Nanobody variants against a Pseudomonadota thioredoxin

A valine on a β-strand of this Pseudomonadota thioredoxin offers a binder two things at once: a nonpolar side chain and a backbone available for hydrogen bonding. A loop leads into that strand, and a helix bearing leucines and a methionine lies alongside. The binder is a 114-residue nanobody, numbered sequentially rather than by an antibody scheme. All structures and binding outcomes here come from computational prediction, not from measurement.

Target sequence: MSHLPHVFDATTETFETEVLQKSLQTPVLVDFWATWCGPCKTLGPMLEKLAGEYHGAFELAKVDVDKEQQIAAAFQIRSVPTVFLVKGGQIV

Starting nanobody: QVQLVESGGGLVQAGGSLRLSCAASGSISEYTLMGWYRQAPGKQRELVAAILLGVLPLYADSVKGRFTLSRDNAKNTVYLQMNSLKPEDTAVYYCNVIDLDTYWGQGTQVTVSS

In silico complex, binder last:
């Protein structure tokens, strides 16, 4: 099993720690996606590649909106893809 | 609410150039992503090029070196300069903005003849 550098899946259980708290040290780009989302299929891999190329200047958190409905609701996600940057514990 | 107006499509011979533009109703410096997708008949819509966080260009491998994004923040407009066009670039090109939601333009047809 391979892991992409600086890319992770965020879940309802880990979001506070791996996105909000981590963003105090390193900006976290958050990509809300779904398996049925055609445009997500090319955007996601390009964001993953960029995260690796920037060697930890930011982390990429991927949120499957169908699996993580509480996160999607908390941020009022109405469509996919939705992407925002979290820095200092806040969307910027 | 973001409104997008695309222009610049058309018919061009292989090797030719076209310039697409997309004007947004809001400030492009505030969008997480703004750029272009395309969809050829029978295929899924694919990302072509975008500006991430107002500064970081992303390009699909198939268009690197041939397509260039630029922008005019005063006009809230992004441009896609498409050079060395190939028949496989034929598609409807859609302007796309992502911030706390995702928005699409109406699409503009680009047809590249051999």

In the starting model, CDR1 meets the target's strand at V83, CDR2 reaches target L29, L50, Y54 and L85, and CDR3 runs along target R78 to F84. Framework residues cover target P39 to M46. Every mutation is in the binder, and each variant is built on and compared with the best design so far.

1. L56A shortens a CDR2 leucine that rests against target Y54. The mutation is predicted to be strongly deleterious. No reliable binding pose emerges, perhaps because a methyl group cannot cover the tyrosine ring as leucine does.

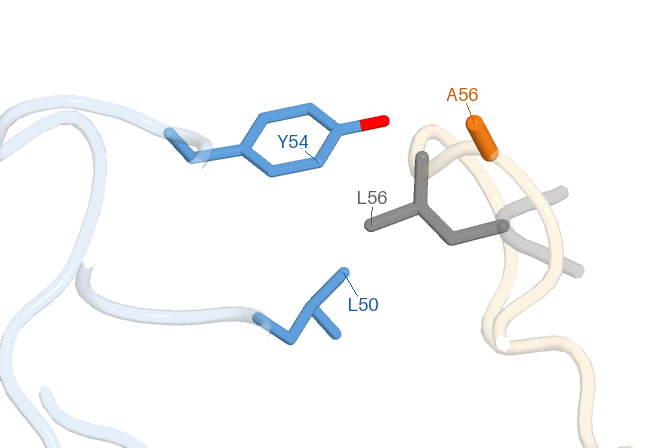
L56A beside target L50 and Y54, with the old side chain gray, the new one orange and target residues blue. Throughout, dashed lines are the polar contacts of just the one model drawn; only those that persist from model to model count as bonds in the text.

2. D101Y replaces a CDR3 aspartate that forms a salt bridge with target R78 and a hydrogen bond with target S79. Predicted binding is reduced. The tyrosine lies against R78 and hydrogen-bonds to it, but both original bonds are gone, and a bulky ring may suit this stretch of loop poorly.

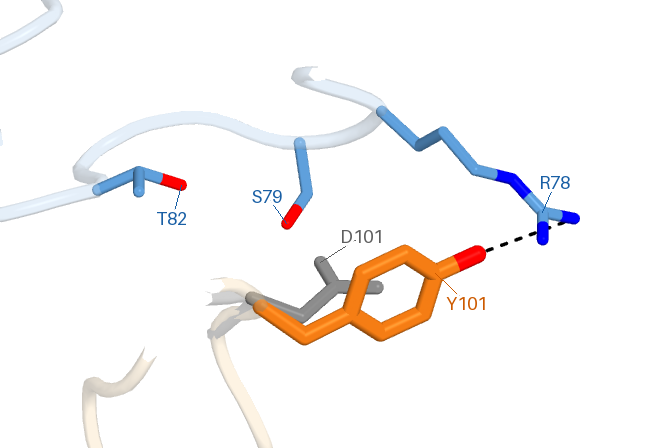
D101Y with target R78, S79 and T82.

3. L58Y and L100S change a CDR2 leucine touching target L50 and a CDR3 leucine touching target F84 and I91. Together they are predicted to be highly deleterious. The complex cannot be modelled with confidence. Crowding at 58 and lost hydrophobic contact at 100 are both plausible, and this variant cannot separate them.

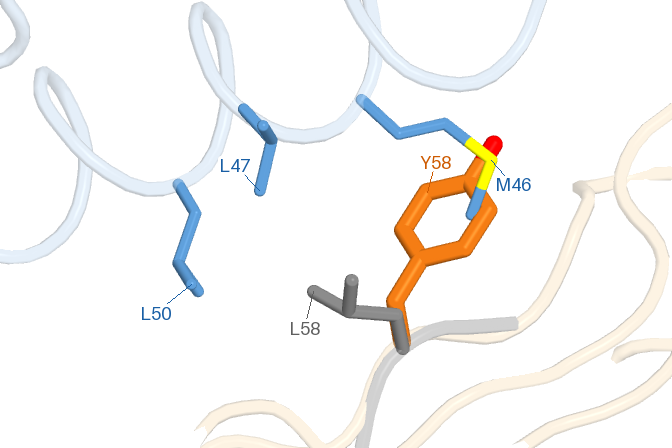
L58Y, laid onto the earlier design's pose, with target M46, L47 and L50.

4. L58F puts an aromatic ring in place of the leucine against target L50. Predicted binding falls sharply, again without a dependable pose. Phenylalanine is also hydrophobic, so the likely problem is how a large, flat ring fits against the helix.

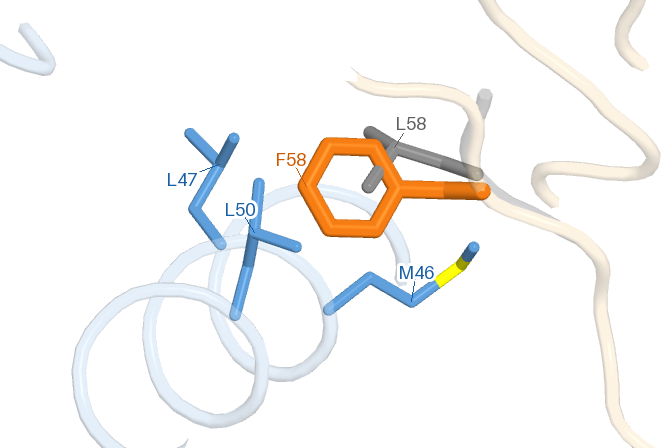
L58F, laid onto the earlier design's pose, with target M46, L47 and L50.

5. D99S alters a CDR3 aspartate that only grazes target T82 and V83. This is predicted to be beneficial, and the variant becomes the best design so far. Serine makes equally little contact, while framework Q44 gains a hydrogen bond to target K41. The local contacts do not explain the gain, though removing a charge beside a nonpolar strand may help.

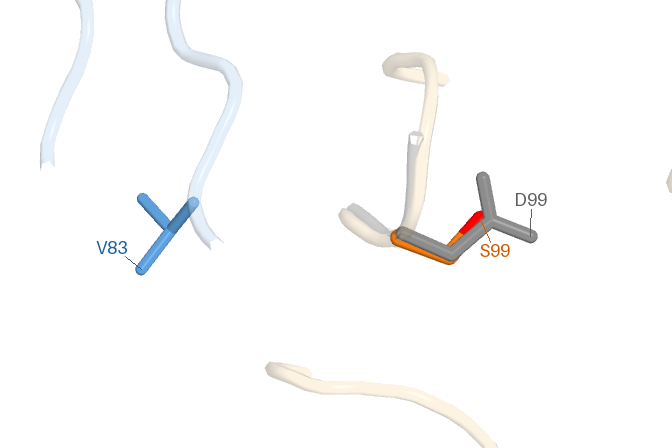
D99S next to target V83.

6. L56I swaps in an isomer for the CDR2 leucine, which now touches target L50 as well as Y54. Predicted binding is improved, and I56 is carried forward with S99. Isoleucine keeps both partners. Binder L33 regains a contact with target V83, while binder Y37 loses its hydrogen bond to the backbone of target P39. The β-branched shape may seat the nanobody a little differently.

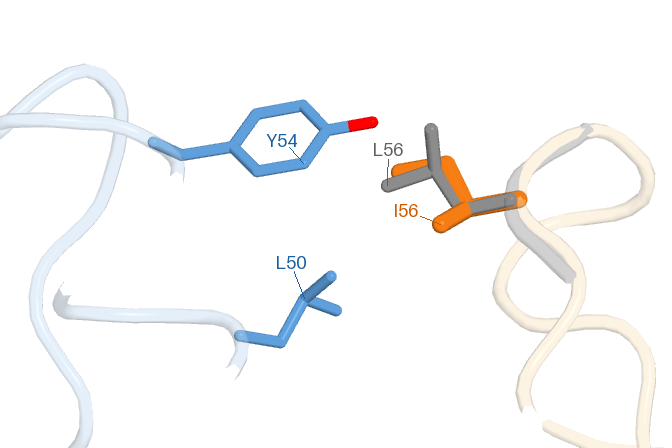
L56I with target L50 and Y54.

7. L33F enlarges a CDR1 leucine lying against target L43 and V83, and I56L restores leucine beside target L50 and Y54. The pair is predicted to be strongly deleterious. L56 keeps both contacts, but F33 reaches only L43. Binder T32 stops packing against target V83, and binder S99 loses a backbone hydrogen bond to it. The ring may push the binder off the strand, although undoing L56I probably contributes too.

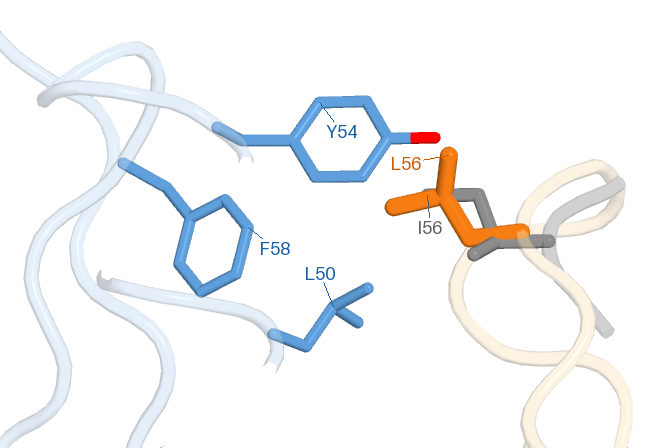
I56L with target L50, Y54 and F58.

8. L100I moves the branch point of the CDR3 leucine that contacts target F84 and I91. Predicted binding is reduced. The isoleucine loses both partners and merely brushes target T82, suggesting that the loop, as it stands, cannot aim a β-branched side chain at that patch.

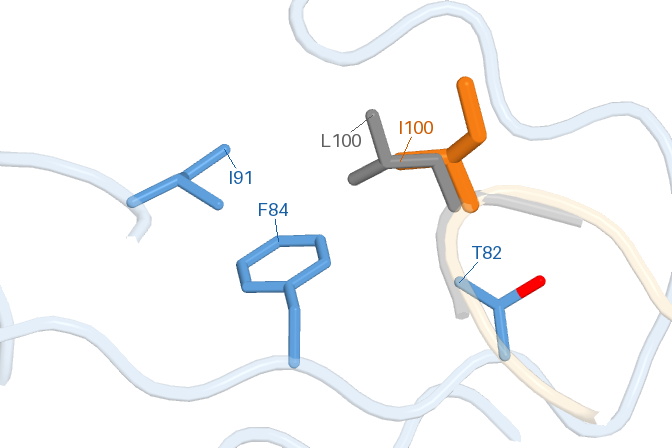
L100I with target T82, F84 and I91.

9. L33P replaces the leucine against target L43 and V83, while Y59W enlarges a CDR2 tyrosine at the fringe of target M46. Predicted binding is greatly reduced, and no credible pose is found. Proline removes a backbone NH and could distort CDR1, but the tryptophan's share cannot be separated out.

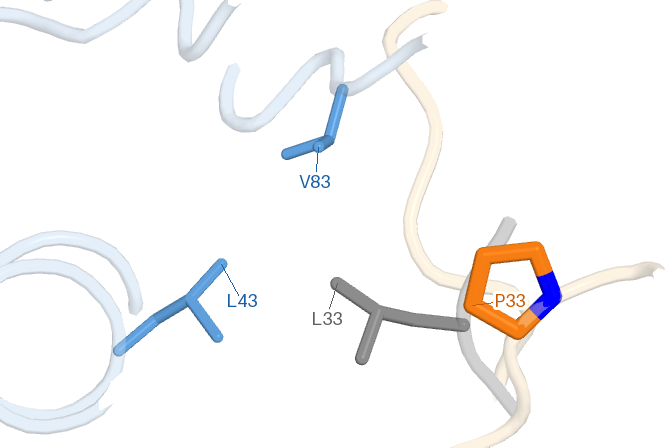
L33P, laid onto the earlier design's pose, with target L43 and V83.

10. L53W and I98Y put aromatics in place of a CDR2 leucine on target L85 and a CDR3 isoleucine on target P81, T82 and V83. The combination is predicted to be severely deleterious. The model settles on no trustworthy arrangement. Either ring, or both, may be too large to sit against the strand.

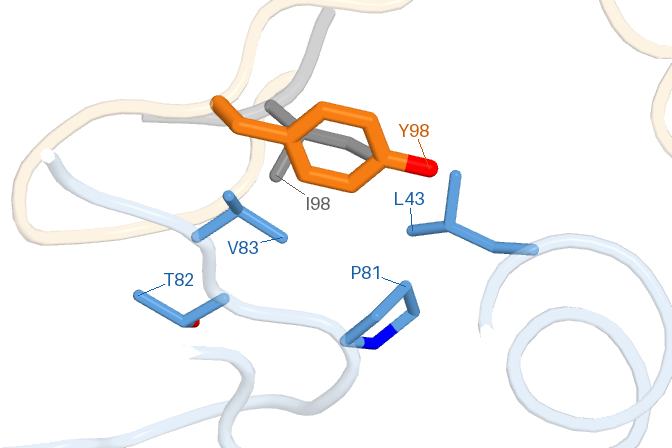
I98Y with target L43, P81, T82 and V83.

11. L58V trims the CDR2 leucine that touches target L50. Predicted binding drops steeply. Valine still reaches L50 and adds target M46, but binder L33 loses target L43 and V83, and binder L52 trades target L29 for target L47. Alongside L58F, this suggests that leucine acts as a spacer, with larger and smaller residues both upsetting the fit.

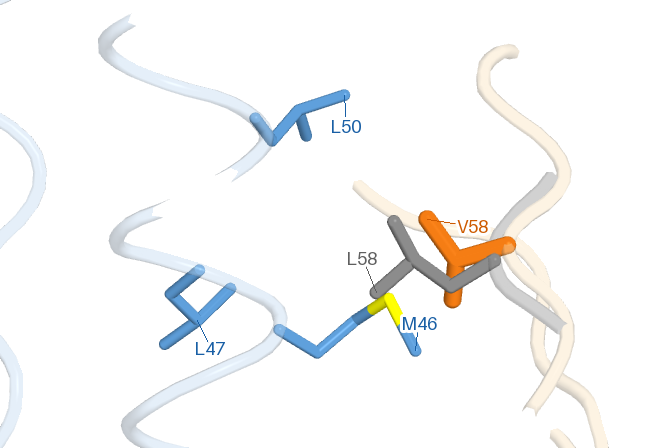
L58V with target M46, L47 and L50.

12. L100A shortens the leucine on target F84 and I91, and T102D replaces a CDR3 threonine whose backbone hydrogen-bonds to target S79. The two are predicted to be strongly deleterious. With no convincing pose to inspect, lost nonpolar surface and the added charge both remain possible causes.

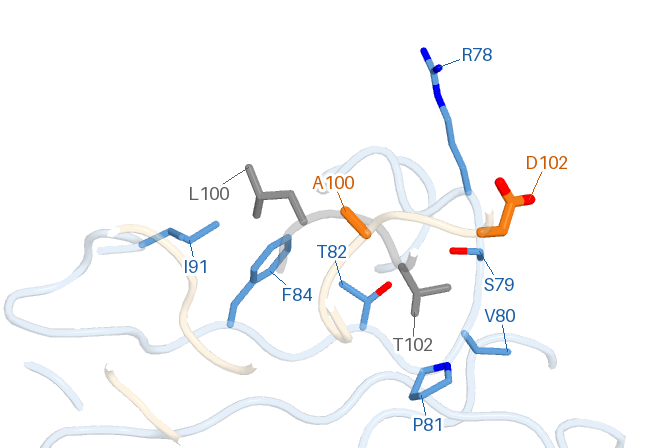
L100A and T102D with target R78 to T82, F84 and I91.

13. T102V exchanges the hydroxyl of that same threonine, bonded through its backbone to target S79, for a methyl. Predicted binding is reduced. Valine lies against target S79, V80 and P81, but the bond to S79 disappears, as does the one between binder S99 and target V83. The extra packing apparently does not repay a shift in the CDR3 backbone.

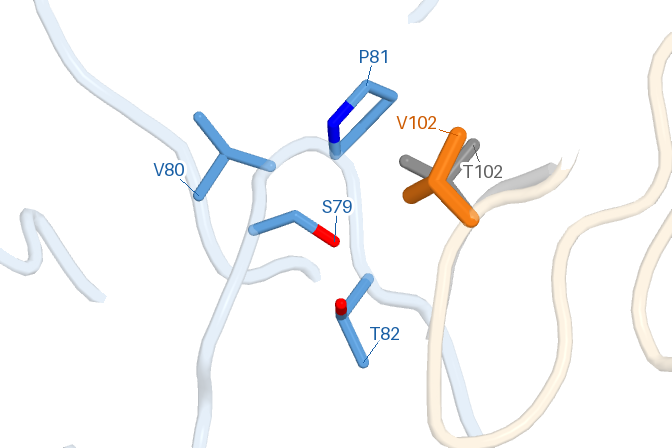
T102V with target S79, V80, P81 and T82.

14. T32D puts a charge at the CDR1 threonine that packs against target V83 and hydrogen-bonds to its backbone. The mutation is predicted to be highly deleterious. Aspartate finds no lasting partner, and binder L33 and S99 also lose their hold on V83. A carboxylate is costly to bury and cannot donate a hydrogen bond as the hydroxyl can, which may explain the loss.

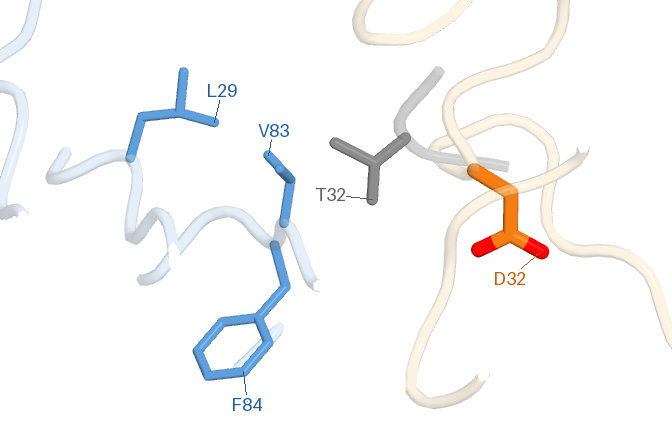
T32D with target L29, V83 and F84.

15. I98N makes a polar residue of the CDR3 isoleucine lying on target P81, T82 and V83. It is predicted to be neutral, and I98 stays. Asparagine hydrogen-bonds to the backbone of target P81 and V83, while binder S99 loses its bond to V83 and binder D101 and T102 lose theirs to target S79. The gains and losses seem roughly to cancel.

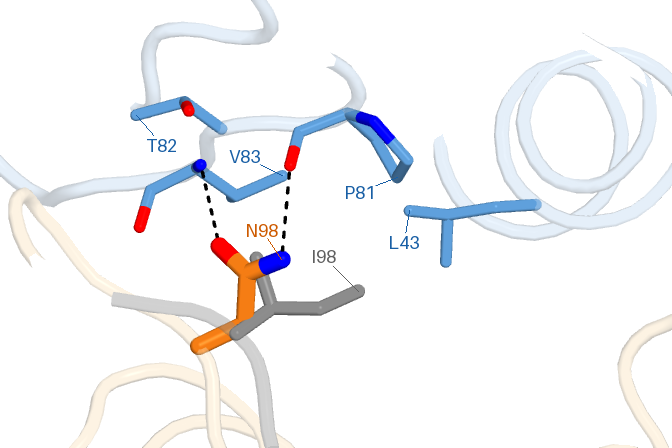
I98N with target L43, P81, T82 and V83.

16. T32I gives a wholly nonpolar side chain to the threonine that both touches and hydrogen-bonds to target V83. Predicted binding is reduced. Isoleucine keeps the packing but not the bond. Binder L33 loses target L43 and V83, and binder S99 loses its backbone bond. Taken with T32D, this suggests that the position needs both threonine's compact shape and its hydroxyl.

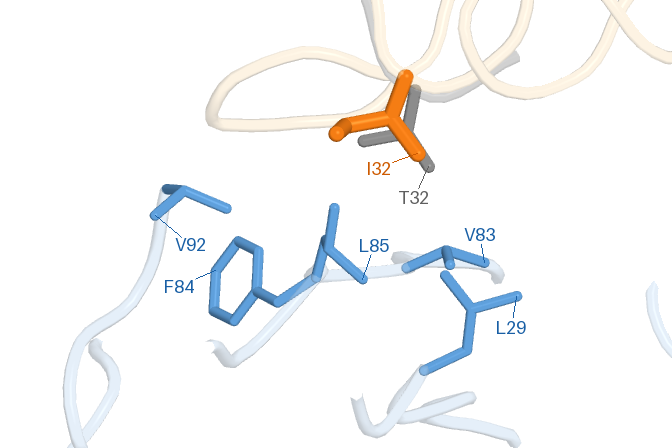
T32I with target L29, V83, F84, L85 and V92.

17. L100I and D101G change the leucine on target F84 and I91 and the aspartate bonded to target R78 and S79. The pair is predicted to be beneficial, and both mutations are carried forward. I100 contacts F84, the G101 backbone hydrogen-bonds to target T82, binder T102 gains target V80 and P81, and binder Y37 recovers its bond to target P39. Since L100I alone is predicted to be deleterious, glycine appears to make the difference, perhaps by letting the loop settle closer to the strand. That evidently outweighs the lost salt bridge, though D101G is not tested alone.

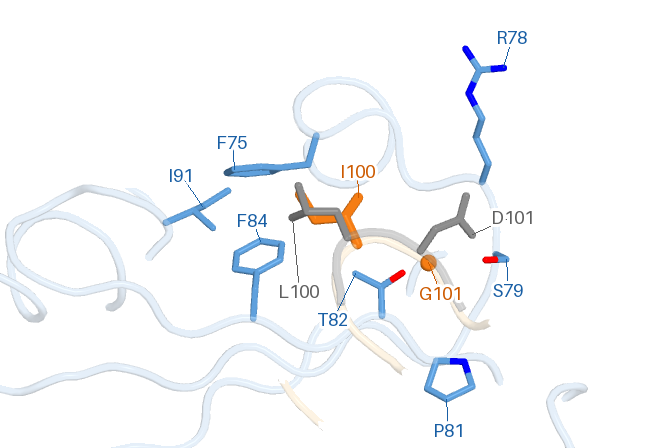
L100I and D101G with target F75, R78, S79, P81, T82, F84 and I91.

18. T102E lengthens and charges the threonine, which now packs against target V80 and P81 besides bonding to target S79. Predicted binding is greatly reduced. Glutamate retains only a packing contact with S79, and binder G101 loses its bond to target T82. A long, charged side chain probably disturbs the close approach of the loop.

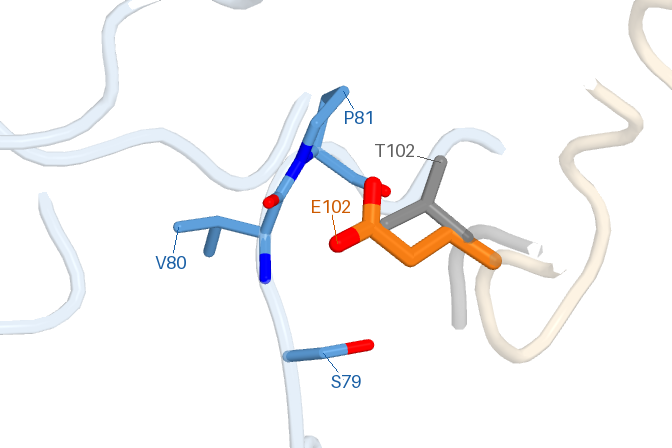
T102E with target S79, V80 and P81.

The best design overall is variant 17, which carries L56I, D99S, L100I and D101G. Its predicted binding is greatly improved over the start, and its interface is modelled with confidence.

Final nanobody: QVQLVESGGGLVQAGGSLRLSCAASGSISEYTLMGWYRQAPGKQRELVAAILLGVIPLYADSVKGRFTLSRDNAKNTVYLQMNSLKPEDTAVYYCNVISIGTYWGQGTQVTVSS

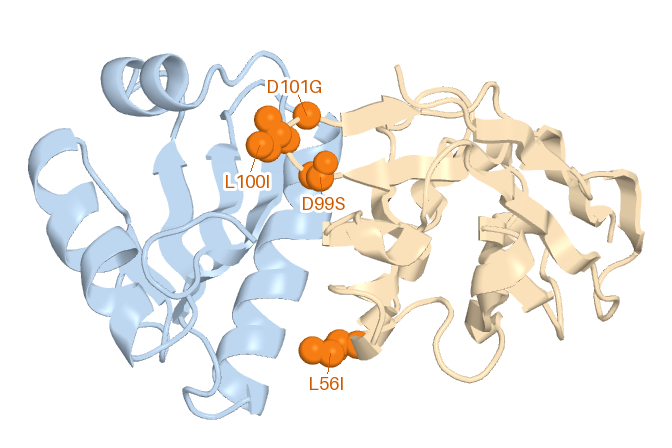
The final complex, with the target pale blue, the binder pale orange and side chains that differ from the start as orange spheres.

The predictions favor a binder that follows the target's backbone from S79 to V83 and covers the neighbouring nonpolar surface with aliphatic side chains. Target V83 is the hub, engaged by binder T32, L33, I98 and S99. Threonine is preferred at 32, where it both packs and hydrogen-bonds, while 98 accepts isoleucine or asparagine. In the rest of CDR3, the models favor serine at 99, isoleucine at 100 when paired with glycine at 101, and threonine at 102. A salt bridge to target R78 appears dispensable.

Against target L50 and Y54, the favored residues are isoleucine at binder 56 and leucine at 58. Binder L52, L53, Y37, L47 and W104 complete the modelled interface, though none is varied on its own. The predictions argue against shrinking 56 or 58, against aromatic rings at 58 or 101, and against acidic residues at 32 or 102. They also disfavor trading either threonine's hydroxyl for nonpolar bulk at the expense of hydrogen bonds to the target's backbone.